# Mutating a nanobody against an MmcQ-like protein

The target is an MmcQ-like protein from Actinomycetota.

Target sequence: MISEDDVRQRALTLPEAHASAHFDNADLRVRNKIFASLPAGAGTVMLRLSPQDQAELLAEDPATFSAPDNHWGRQGWTSARLDRVDPVQLGELLTEAWRLRAPRRLVTAFDARHGDTPD

Starting nanobody, numbered sequentially along the chain: EVQLVESGGGLVKPGGSLRLSCAASGFTLSTNTNFWFRQAPGKEREFVSAIRRDGITSYADSVKGRFTISRDNAKNSLYLQMNSLRAEDTAVYYCVTRTSNEYRLKKYWGQGTLVTVSS

Structure prediction before any mutation:
């Protein structure tokens, strides 16, 4: 079972990621842009994903993933249940969320270090 | 090298059944999330079914109750049992794996096997 602290610690391993508290949420940011959020006590993590990745997750695993029926959901904000999400997949999703918000130079350096291809 | 080779496609009458197979090599199927996707002529590819590392399965609404995904870890193979086939199930079916690395969501696709449902 993944805790909110596990999510925070994993996200903070990403280049220039930092946590910021706002009301009851812990926001995870890169260069002050939010890529993930941890609503207190919700047992979920909100992830800023591409609309295409969001649609695939909602189709593939609707018991784990959902999206708000509002403009945030339409922008790609996706909720993942911490009691259901695969920990390896969560790491991939946090990295993808960070990749969408991070400056291109950081993403390029990160991908080169880890041998990832942009495709 | 990651390879996915589908087989078992063919011509079948409406209401019939067909079982698709996918042999995986170059990686261990059970360490990834594995999928069936399909693409009908003139349409975009669509999600059909998935099986997670932990064995949890999911299905597109259009195939629930008719299709069953399964995995044989000893044979490193993925299967799709398709029952009560309909004309709208006609498509090229793809075996797909999502790599299990914490840094990138990337899918690898097989070559596909054609399923034709025709009276």
């Amino acid at each position: 079972m993944i805790s909110e602290d596990d999510v925070r610690q994993r996200a903070l391993t990403l280049p220039e990621a930092h946590a910021s508290a706002h009301f009851d949420n812990a926001d995870l940011r890169v260069r002050n842009k939010i890529f993930a959020s941890l609503p207190a006590g919700a047992g979920t993590v909100m992830l800023r994903l591409s609309p295409q990745d969001q649609a695939e997750l909602l189709a593939e695993d609707p018991a784990t993933f959902s999206a708000p029926d509002n403009h945030w959901g339409r922008q790609g904000w996706t909720s993942a249940r911490l009691d259901r999400v695969d920990p390896v997949q969560l790491g991939e999703l946090l990295t993808e969320a960070w990749r969408l918000r991070a400056p291109r130079r950081l993403v390029t350096a990160f991908d080169a270090r880890h041998g990832d291809t942009p495709d | 090298e990651v390879q996915l080779v589908e087989s078992g496609g063919g011509l079948v009458k409406p209401g019939g059944s067909l079982r698709l197979s996918c042999a995986a090599s170059g990686f261990t199927l059970s360490t990834n999330t594995n999928f069936w996707f399909r693409q009908a002529p003139g349409k975009e590819r669509e999600f059909v079914s998935a099986i997670r590392r932990d064995g949890i399965t999911s299905y597109a609404d259009s195939v629930k109750g008719r299709f069953t995904i399964s995995r044989d870890n000893a044979k490193n193979s993925l299967y799709l049992q398709m029952n009560s086939l309909r004309a709208e199930d006609t498509a090229v079916y793809y075996c797909v794996t999502r790599t299990s690395n914490e840094y990138r969501l990337k899918k690898y696709w097989g070559q596909g096997t054609l399923v034709t449902v025709s009276s």

All structures and binding effects described here are inferred by computation, not observed.

## Ser58 to Arg, Tyr103 to His and Lys107 to Glu

The nanobody's Ser58, in CDR2, hydrogen-bonds to the backbone of target Glu60. In CDR3, Tyr103 rests against target Phe110 and His114, and Lys107 forms salt bridges with target Glu56 and Glu60. If all three mutations are applied, binding is predicted to go down.

No reliable pose emerges. Putting a negative charge beside two glutamates is an obvious suspect, but the mutations cannot be judged separately. The starting design remains the baseline.

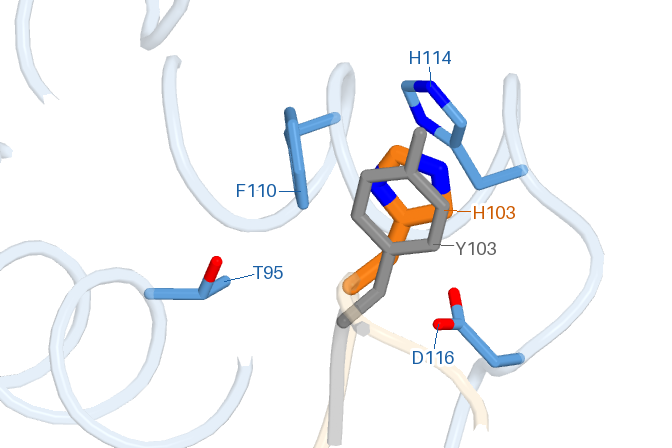
Tyr103 to His, with the old side chain gray, the new one orange, and target Thr95, Phe110, His114 and Asp116 blue. Only one of the repeated predictions is pictured each time, with dashes for its possible hydrogen bonds; only those that persist from model to model count as bonds in the text.

## Thr57 to Pro, Glu102 to Tyr and Leu105 to Ser

Thr57, in CDR2, has no lasting contact with the target. In CDR3, Glu102 forms a salt bridge with target Arg10 and bonds through its backbone to Arg10, Glu92 and Thr95. Leu105 lies against target Glu92, Leu93 and Glu96. The predicted verdict on this candidate: a greatly improved binder.

Tyr102 keeps the backbone bond to target Arg10 and packs against Arg10 and Val88. Ser105 only grazes target Glu92, Pro57 makes no steady contact, and the binder's Asn101 loses its backbone bond to Glu92. Aromatic packing may help, as may removing a leucine from acidic surroundings, though neither is isolated here. All three mutations enter the baseline.

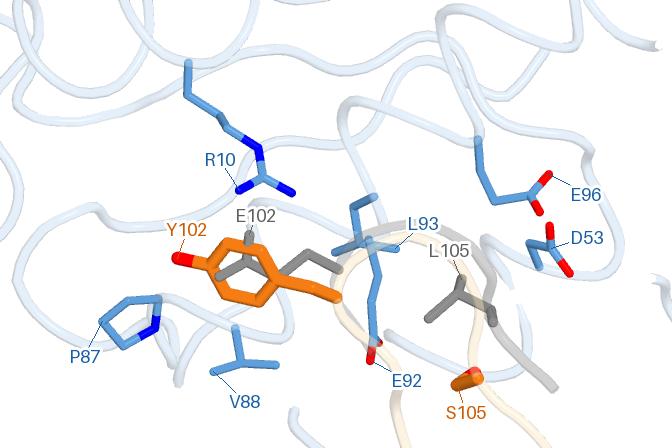
Glu102 to Tyr and Leu105 to Ser, near target Arg10, Val88, Glu92, Leu93 and Glu96.

## Arg98 to Ser, Tyr103 to Phe and Arg104 to Lys

In the baseline's CDR3, Arg98 pairs with target Glu60, Tyr103 touches target Thr95, Phe110 and His114, and Arg104 pairs with target Asp111 and Asp116. Predicted affinity after these mutations: sharply reduced.

The candidate cannot be placed with confidence. Losing the charge at 98 looks the most drastic change, but the two conservative substitutions may also contribute.

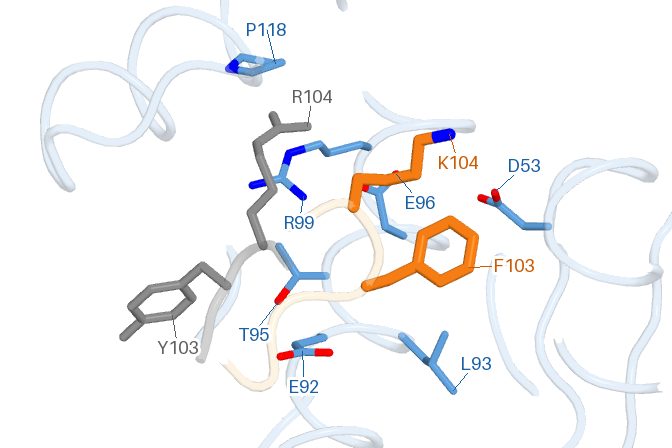
Tyr103 to Phe and Arg104 to Lys, overlaid on the baseline pose near target Glu92, Thr95, Glu96 and Arg99.

## Tyr103 to Met

Besides its packing against target Thr95, Phe110 and His114, Tyr103 bonds through its backbone to target Arg99. If methionine replaces it, binding is expected to fall.

The nanobody adopts a different pose, with Met103 against target Asp53, Glu92, Leu93 and Glu96 and its backbone bonded to Glu92. A flexible chain probably cannot reproduce the tyrosine's fit against the target's rings.

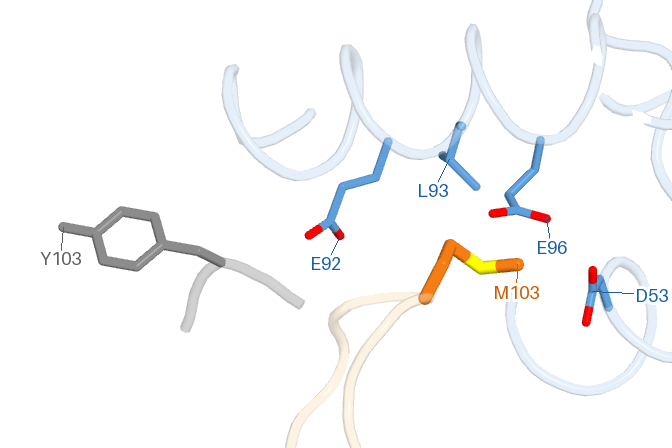
Tyr103 to Met, with the old binder overlaid on the new pose beside target Asp53, Glu92, Leu93 and Glu96.

## Arg53 to Ile and Tyr102 to Trp

Arg53, in CDR2, forms a salt bridge with target Asp86 and touches Val88, while Tyr102 lies against target Arg10 and Val88. The computed verdict on this pair: an impaired binder.

The pose changes again. Ile53 has no stable partner, and Trp102 sits against target Leu57, Gln89 and Leu93. The larger ring may not fit the tyrosine's site, although the mutation at 53 could also drive the move.

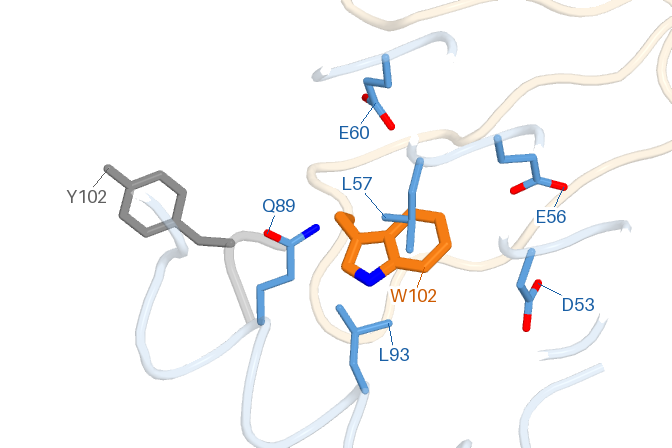
Tyr102 to Trp, with the old binder overlaid on the new pose near target Leu57, Gln89 and Leu93.

## Phe35 to Arg and Arg53 to Tyr

Phe35, in CDR1, leans on target Glu60, and Arg53 meets target Asp86 and Val88. Modelled affinity after both mutations: greatly reduced.

There is no convincing pose to inspect. One site trades a ring for a charge and the other does the reverse, and this candidate alone cannot apportion the cost.

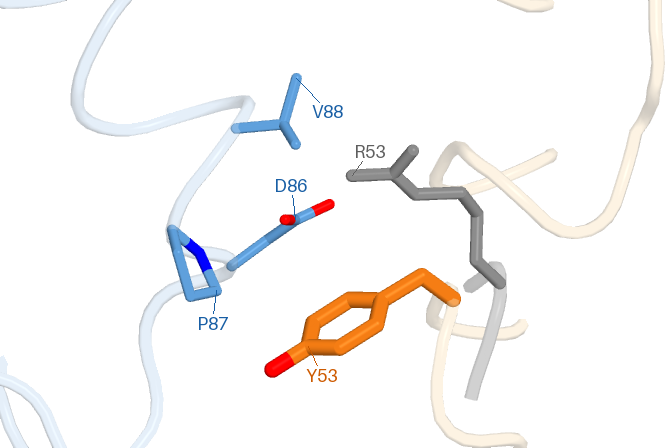
Arg53 to Tyr, beside target Asp86, Pro87 and Val88.

## Ser105 to Arg

Ser105, in CDR3, makes only glancing contact with target Glu92. If arginine goes here, binding is predicted to drop steeply.

Arg105 forms salt bridges with target Asp53 and Glu92 and packs against Glu92, Leu93 and Glu96. Elsewhere, however, Arg104 loses its bridge to target Asp116, and Lys107 its bridge to target Glu60. Accommodating the long side chain seems to disturb the rest of the loop, outweighing a locally attractive charge match.

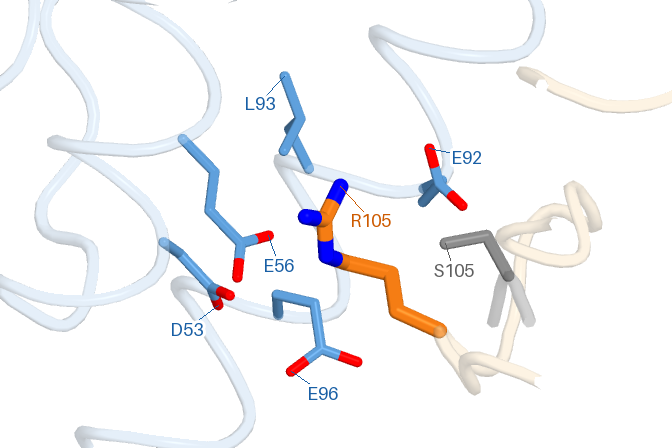
Ser105 to Arg, among target Asp53, Glu56, Glu92, Leu93 and Glu96.

## Arg53 to His

This candidate changes only Arg53, the partner of target Asp86 and Val88. The predicted verdict: a severely impaired binder.

No dependable pose is found. Histidine is shorter and mostly neutral, so it plausibly gives up the salt bridge with nothing in this design to compensate.

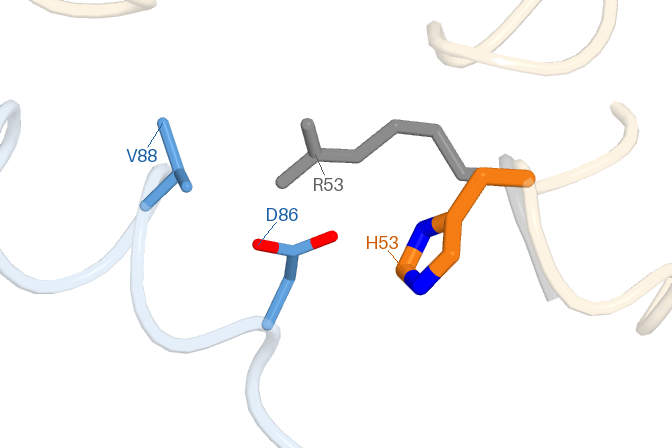
Arg53 to His, superposed on the baseline pose beside target Asp86 and Val88.

## Tyr102 to Glu and Ser105 to Ile

Tyr102 packs against target Arg10 and Val88, and Ser105 brushes target Glu92. Expected affinity after these mutations: much reduced.

The binder's placement becomes uncertain. The candidate restores the original glutamate and puts a leucine-like side chain back at 105 while keeping Pro57. That suggests the earlier gain depends on one or both CDR3 mutations.

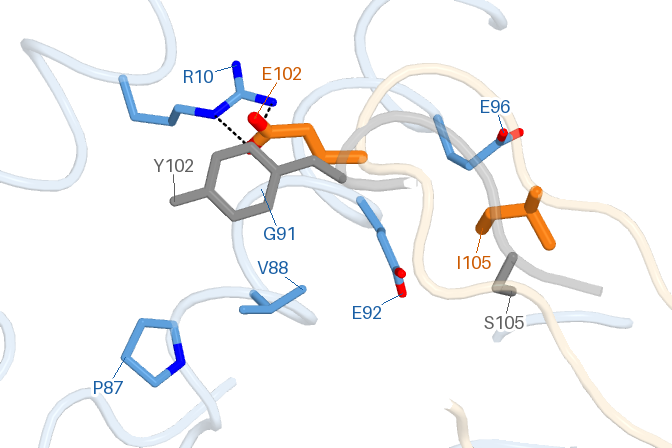
Tyr102 to Glu and Ser105 to Ile, near target Arg10, Val88, Glu92 and Glu96.

## Arg104 to Phe

Arg104, in CDR3, pairs with target Asp111 and Asp116, but also sits near the like charge of target Arg99. If it becomes phenylalanine, binding is expected to fall a long way.

The model offers no trustworthy pose. Phenylalanine cannot form salt bridges, and their loss probably costs more than any relief from repulsion repays.

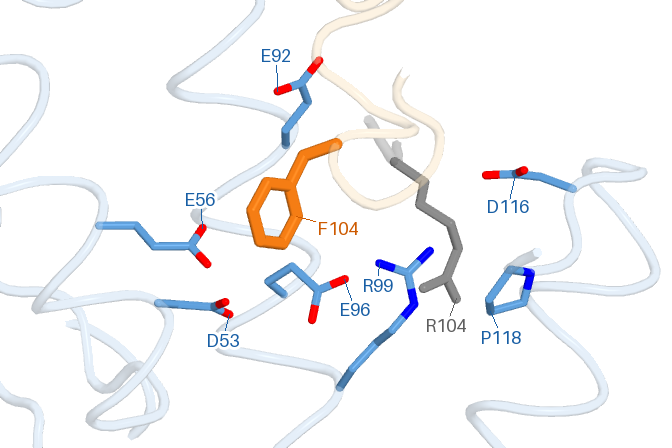
Arg104 to Phe, overlaid on the baseline pose near target Glu96, Arg99, Asp116 and Pro118.

## Phe35 to Arg

Here Phe35, the CDR1 ring against target Glu60, is mutated alone. The modelled verdict: an impaired binder.

Arg35 forms a salt bridge with target Glu60, but the pose shifts and the binder's Arg98 and Lys107 both lose theirs. New contacts from binder Asn32, Phe37 and Ala50 to target Glu92, Glu56 and Glu60, respectively, do not make up the difference. The arginine appears to compete for a glutamate that already has partners. The loss is milder than when Arg53 to Tyr accompanies it, suggesting that Tyr53 adds a cost in that pairing.

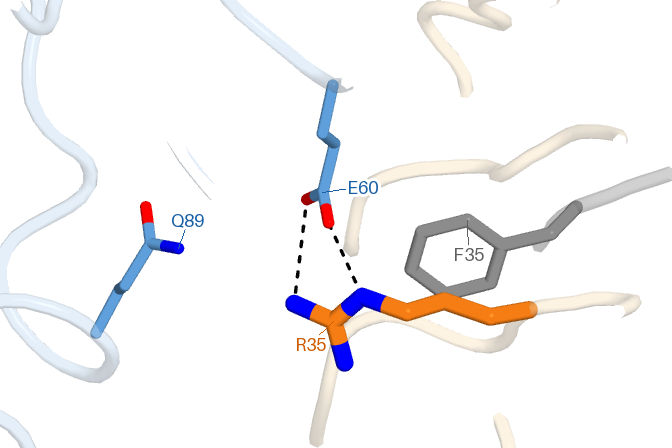
Phe35 to Arg, beside target Glu60 and Gln89.

## Arg98 to Glu

Arg98, near the start of CDR3, forms a salt bridge with target Glu60. Predicted affinity after reversing its charge: strongly reduced.

No clear binding mode results. The likely reason is that an attractive pair becomes two repelling carboxylates, consistent with the poor showing of the candidate carrying Ser98.

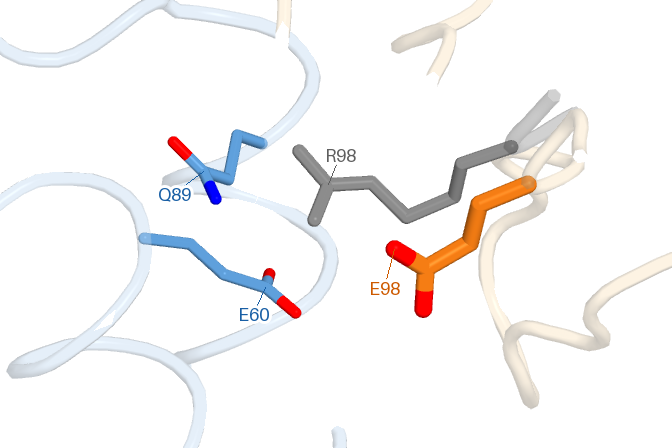
Arg98 to Glu, beside target Glu60 and Gln89.

## Tyr103 to Trp

This mutation enlarges the CDR3 ring that meets target Thr95, Phe110 and His114. If it is applied, binding is predicted to go down sharply.

The complex cannot be modelled reliably. Aromatic character alone is apparently insufficient. With methionine also scoring below tyrosine, the site seems to select for a particular size and shape.

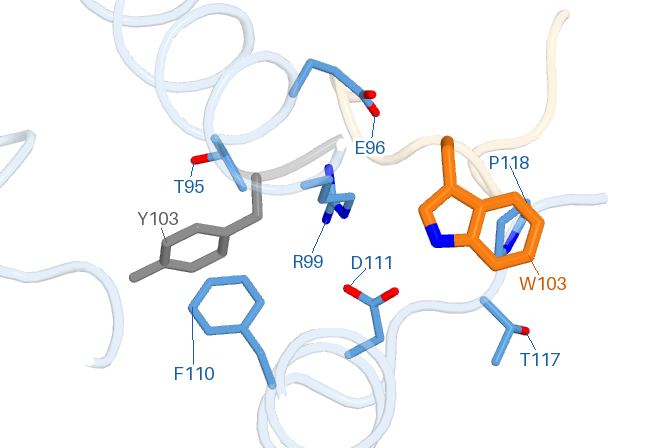
Tyr103 to Trp, superposed on the baseline pose near target Thr95, Arg99, Phe110 and Asp111.

## Tyr102 to Asn

Tyr102 bonds through its backbone to target Arg10 and lies against Arg10 and Val88. The computed verdict on asparagine: a greatly impaired binder.

The pose is left undetermined. Asparagine could in principle make the same backbone bond, so the loss points to the tyrosine's broad packing surface as the missing ingredient.

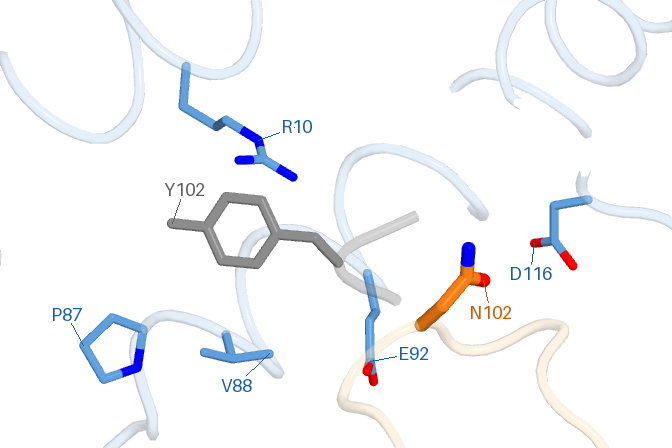
Tyr102 to Asn, overlaid on the baseline pose near target Arg10, Pro87, Val88 and Glu92.

## Thr99 to Val

The binder's Thr99, in CDR3, has no consistent contact with the target. Predicted affinity after the mutation to valine: improved.

Val99 packs against Pro118 in the target's C-terminal tail. Exchanging a hydroxyl for a methyl preserves the branched shape and probably offers a better nonpolar partner for the proline ring. Val99 joins the baseline.

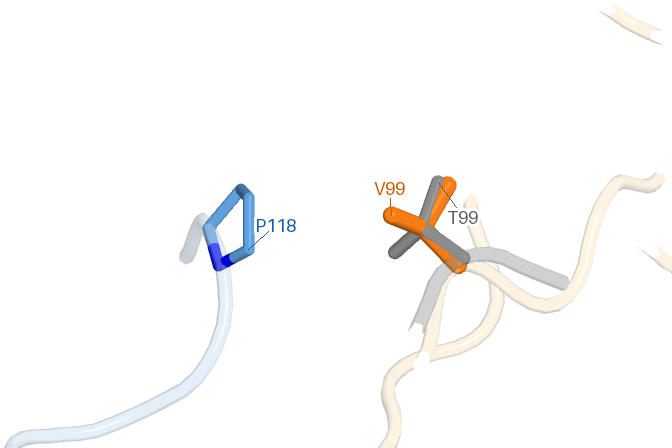
Thr99 to Val, beside target Pro118.

## Arg53 to Tyr and Ser58 to Asn

In CDR2, Arg53 touches target Asp86 and Val88 and forms a salt bridge with the aspartate. Ser58 bonds to the backbone of target Glu60. If both mutations are applied, binding is predicted to go up.

Tyr53 packs against target Asp86 without the salt bridge. Asn58 bonds to the backbones of target Ala59 and Glu60 and touches Pro62. Elsewhere, binder Asn101 gains contact with target Pro118, while binder Tyr108 loses a hydrogen bond to that proline's backbone. The amide's added contacts may offset the lost charge pair, but Asn58 is never tested alone, and Tyr53 fares badly alongside Arg35. Both mutations are kept, and the credit belongs to the pair.

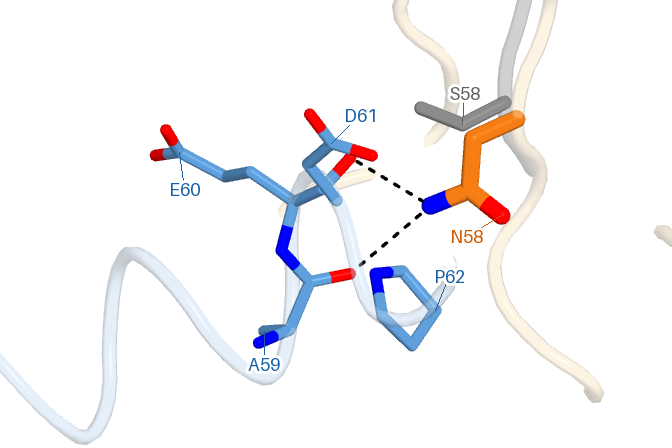
Ser58 to Asn, beside target Ala59, Glu60, Asp61 and Pro62.

## The final design

The best design carries Arg53 to Tyr, Thr57 to Pro, Ser58 to Asn, Thr99 to Val, Glu102 to Tyr and Leu105 to Ser. It is predicted to bind far better than the start, with moderate confidence in the modelled interface.

Final sequence: EVQLVESGGGLVKPGGSLRLSCAASGFTLSTNTNFWFRQAPGKEREFVSAIRYDGIPNYADSVKGRFTISRDNAKNSLYLQMNSLRAEDTAVYYCVTRVSNYYRSKKYWGQGTLVTVSS

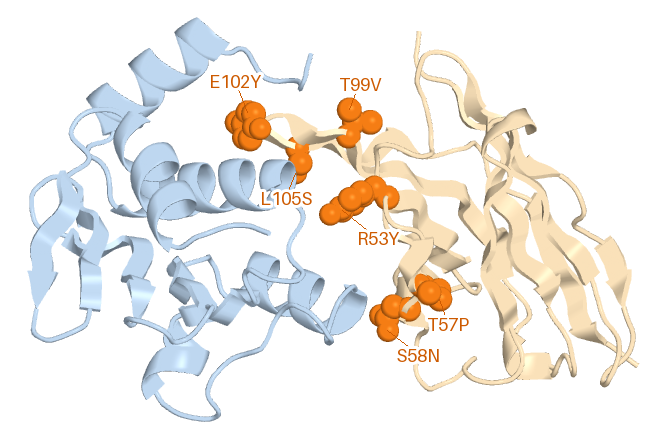
The whole final complex, with the target pale blue, the binder pale orange and the side chains that differ from the start as orange spheres.

## What this target wants from a binder

The predictions favor positive charges at specific CDR3 positions: Arg98 and Lys107 for target Glu60, with the lysine also reaching Glu56, and Arg104 for target Asp111 and Asp116. They also favor two tyrosines, Tyr102 against target Arg10 and Val88, and Tyr103 against target Phe110 and His114. Every candidate that replaces either tyrosine fares worse.

Around this core, the favored design has Phe35 and framework Phe47 against target Glu60, a small serine at 105 and a nonpolar valine at 99. In CDR2, Arg52 pairs with target Asp61, and Tyr53 is favored together with the hydrogen-bonding Asn58. The binder's Phe47 and Arg52 are never varied, and Pro57 has no demonstrated role of its own.

The predictions argue against reversing or removing the CDR3 positive charges, enlarging the tyrosines to tryptophan, or putting histidine at 53. They also disfavor adding arginine simply because the target surface is acidic: at both 35 and 105, it makes new salt bridges while existing ones are lost.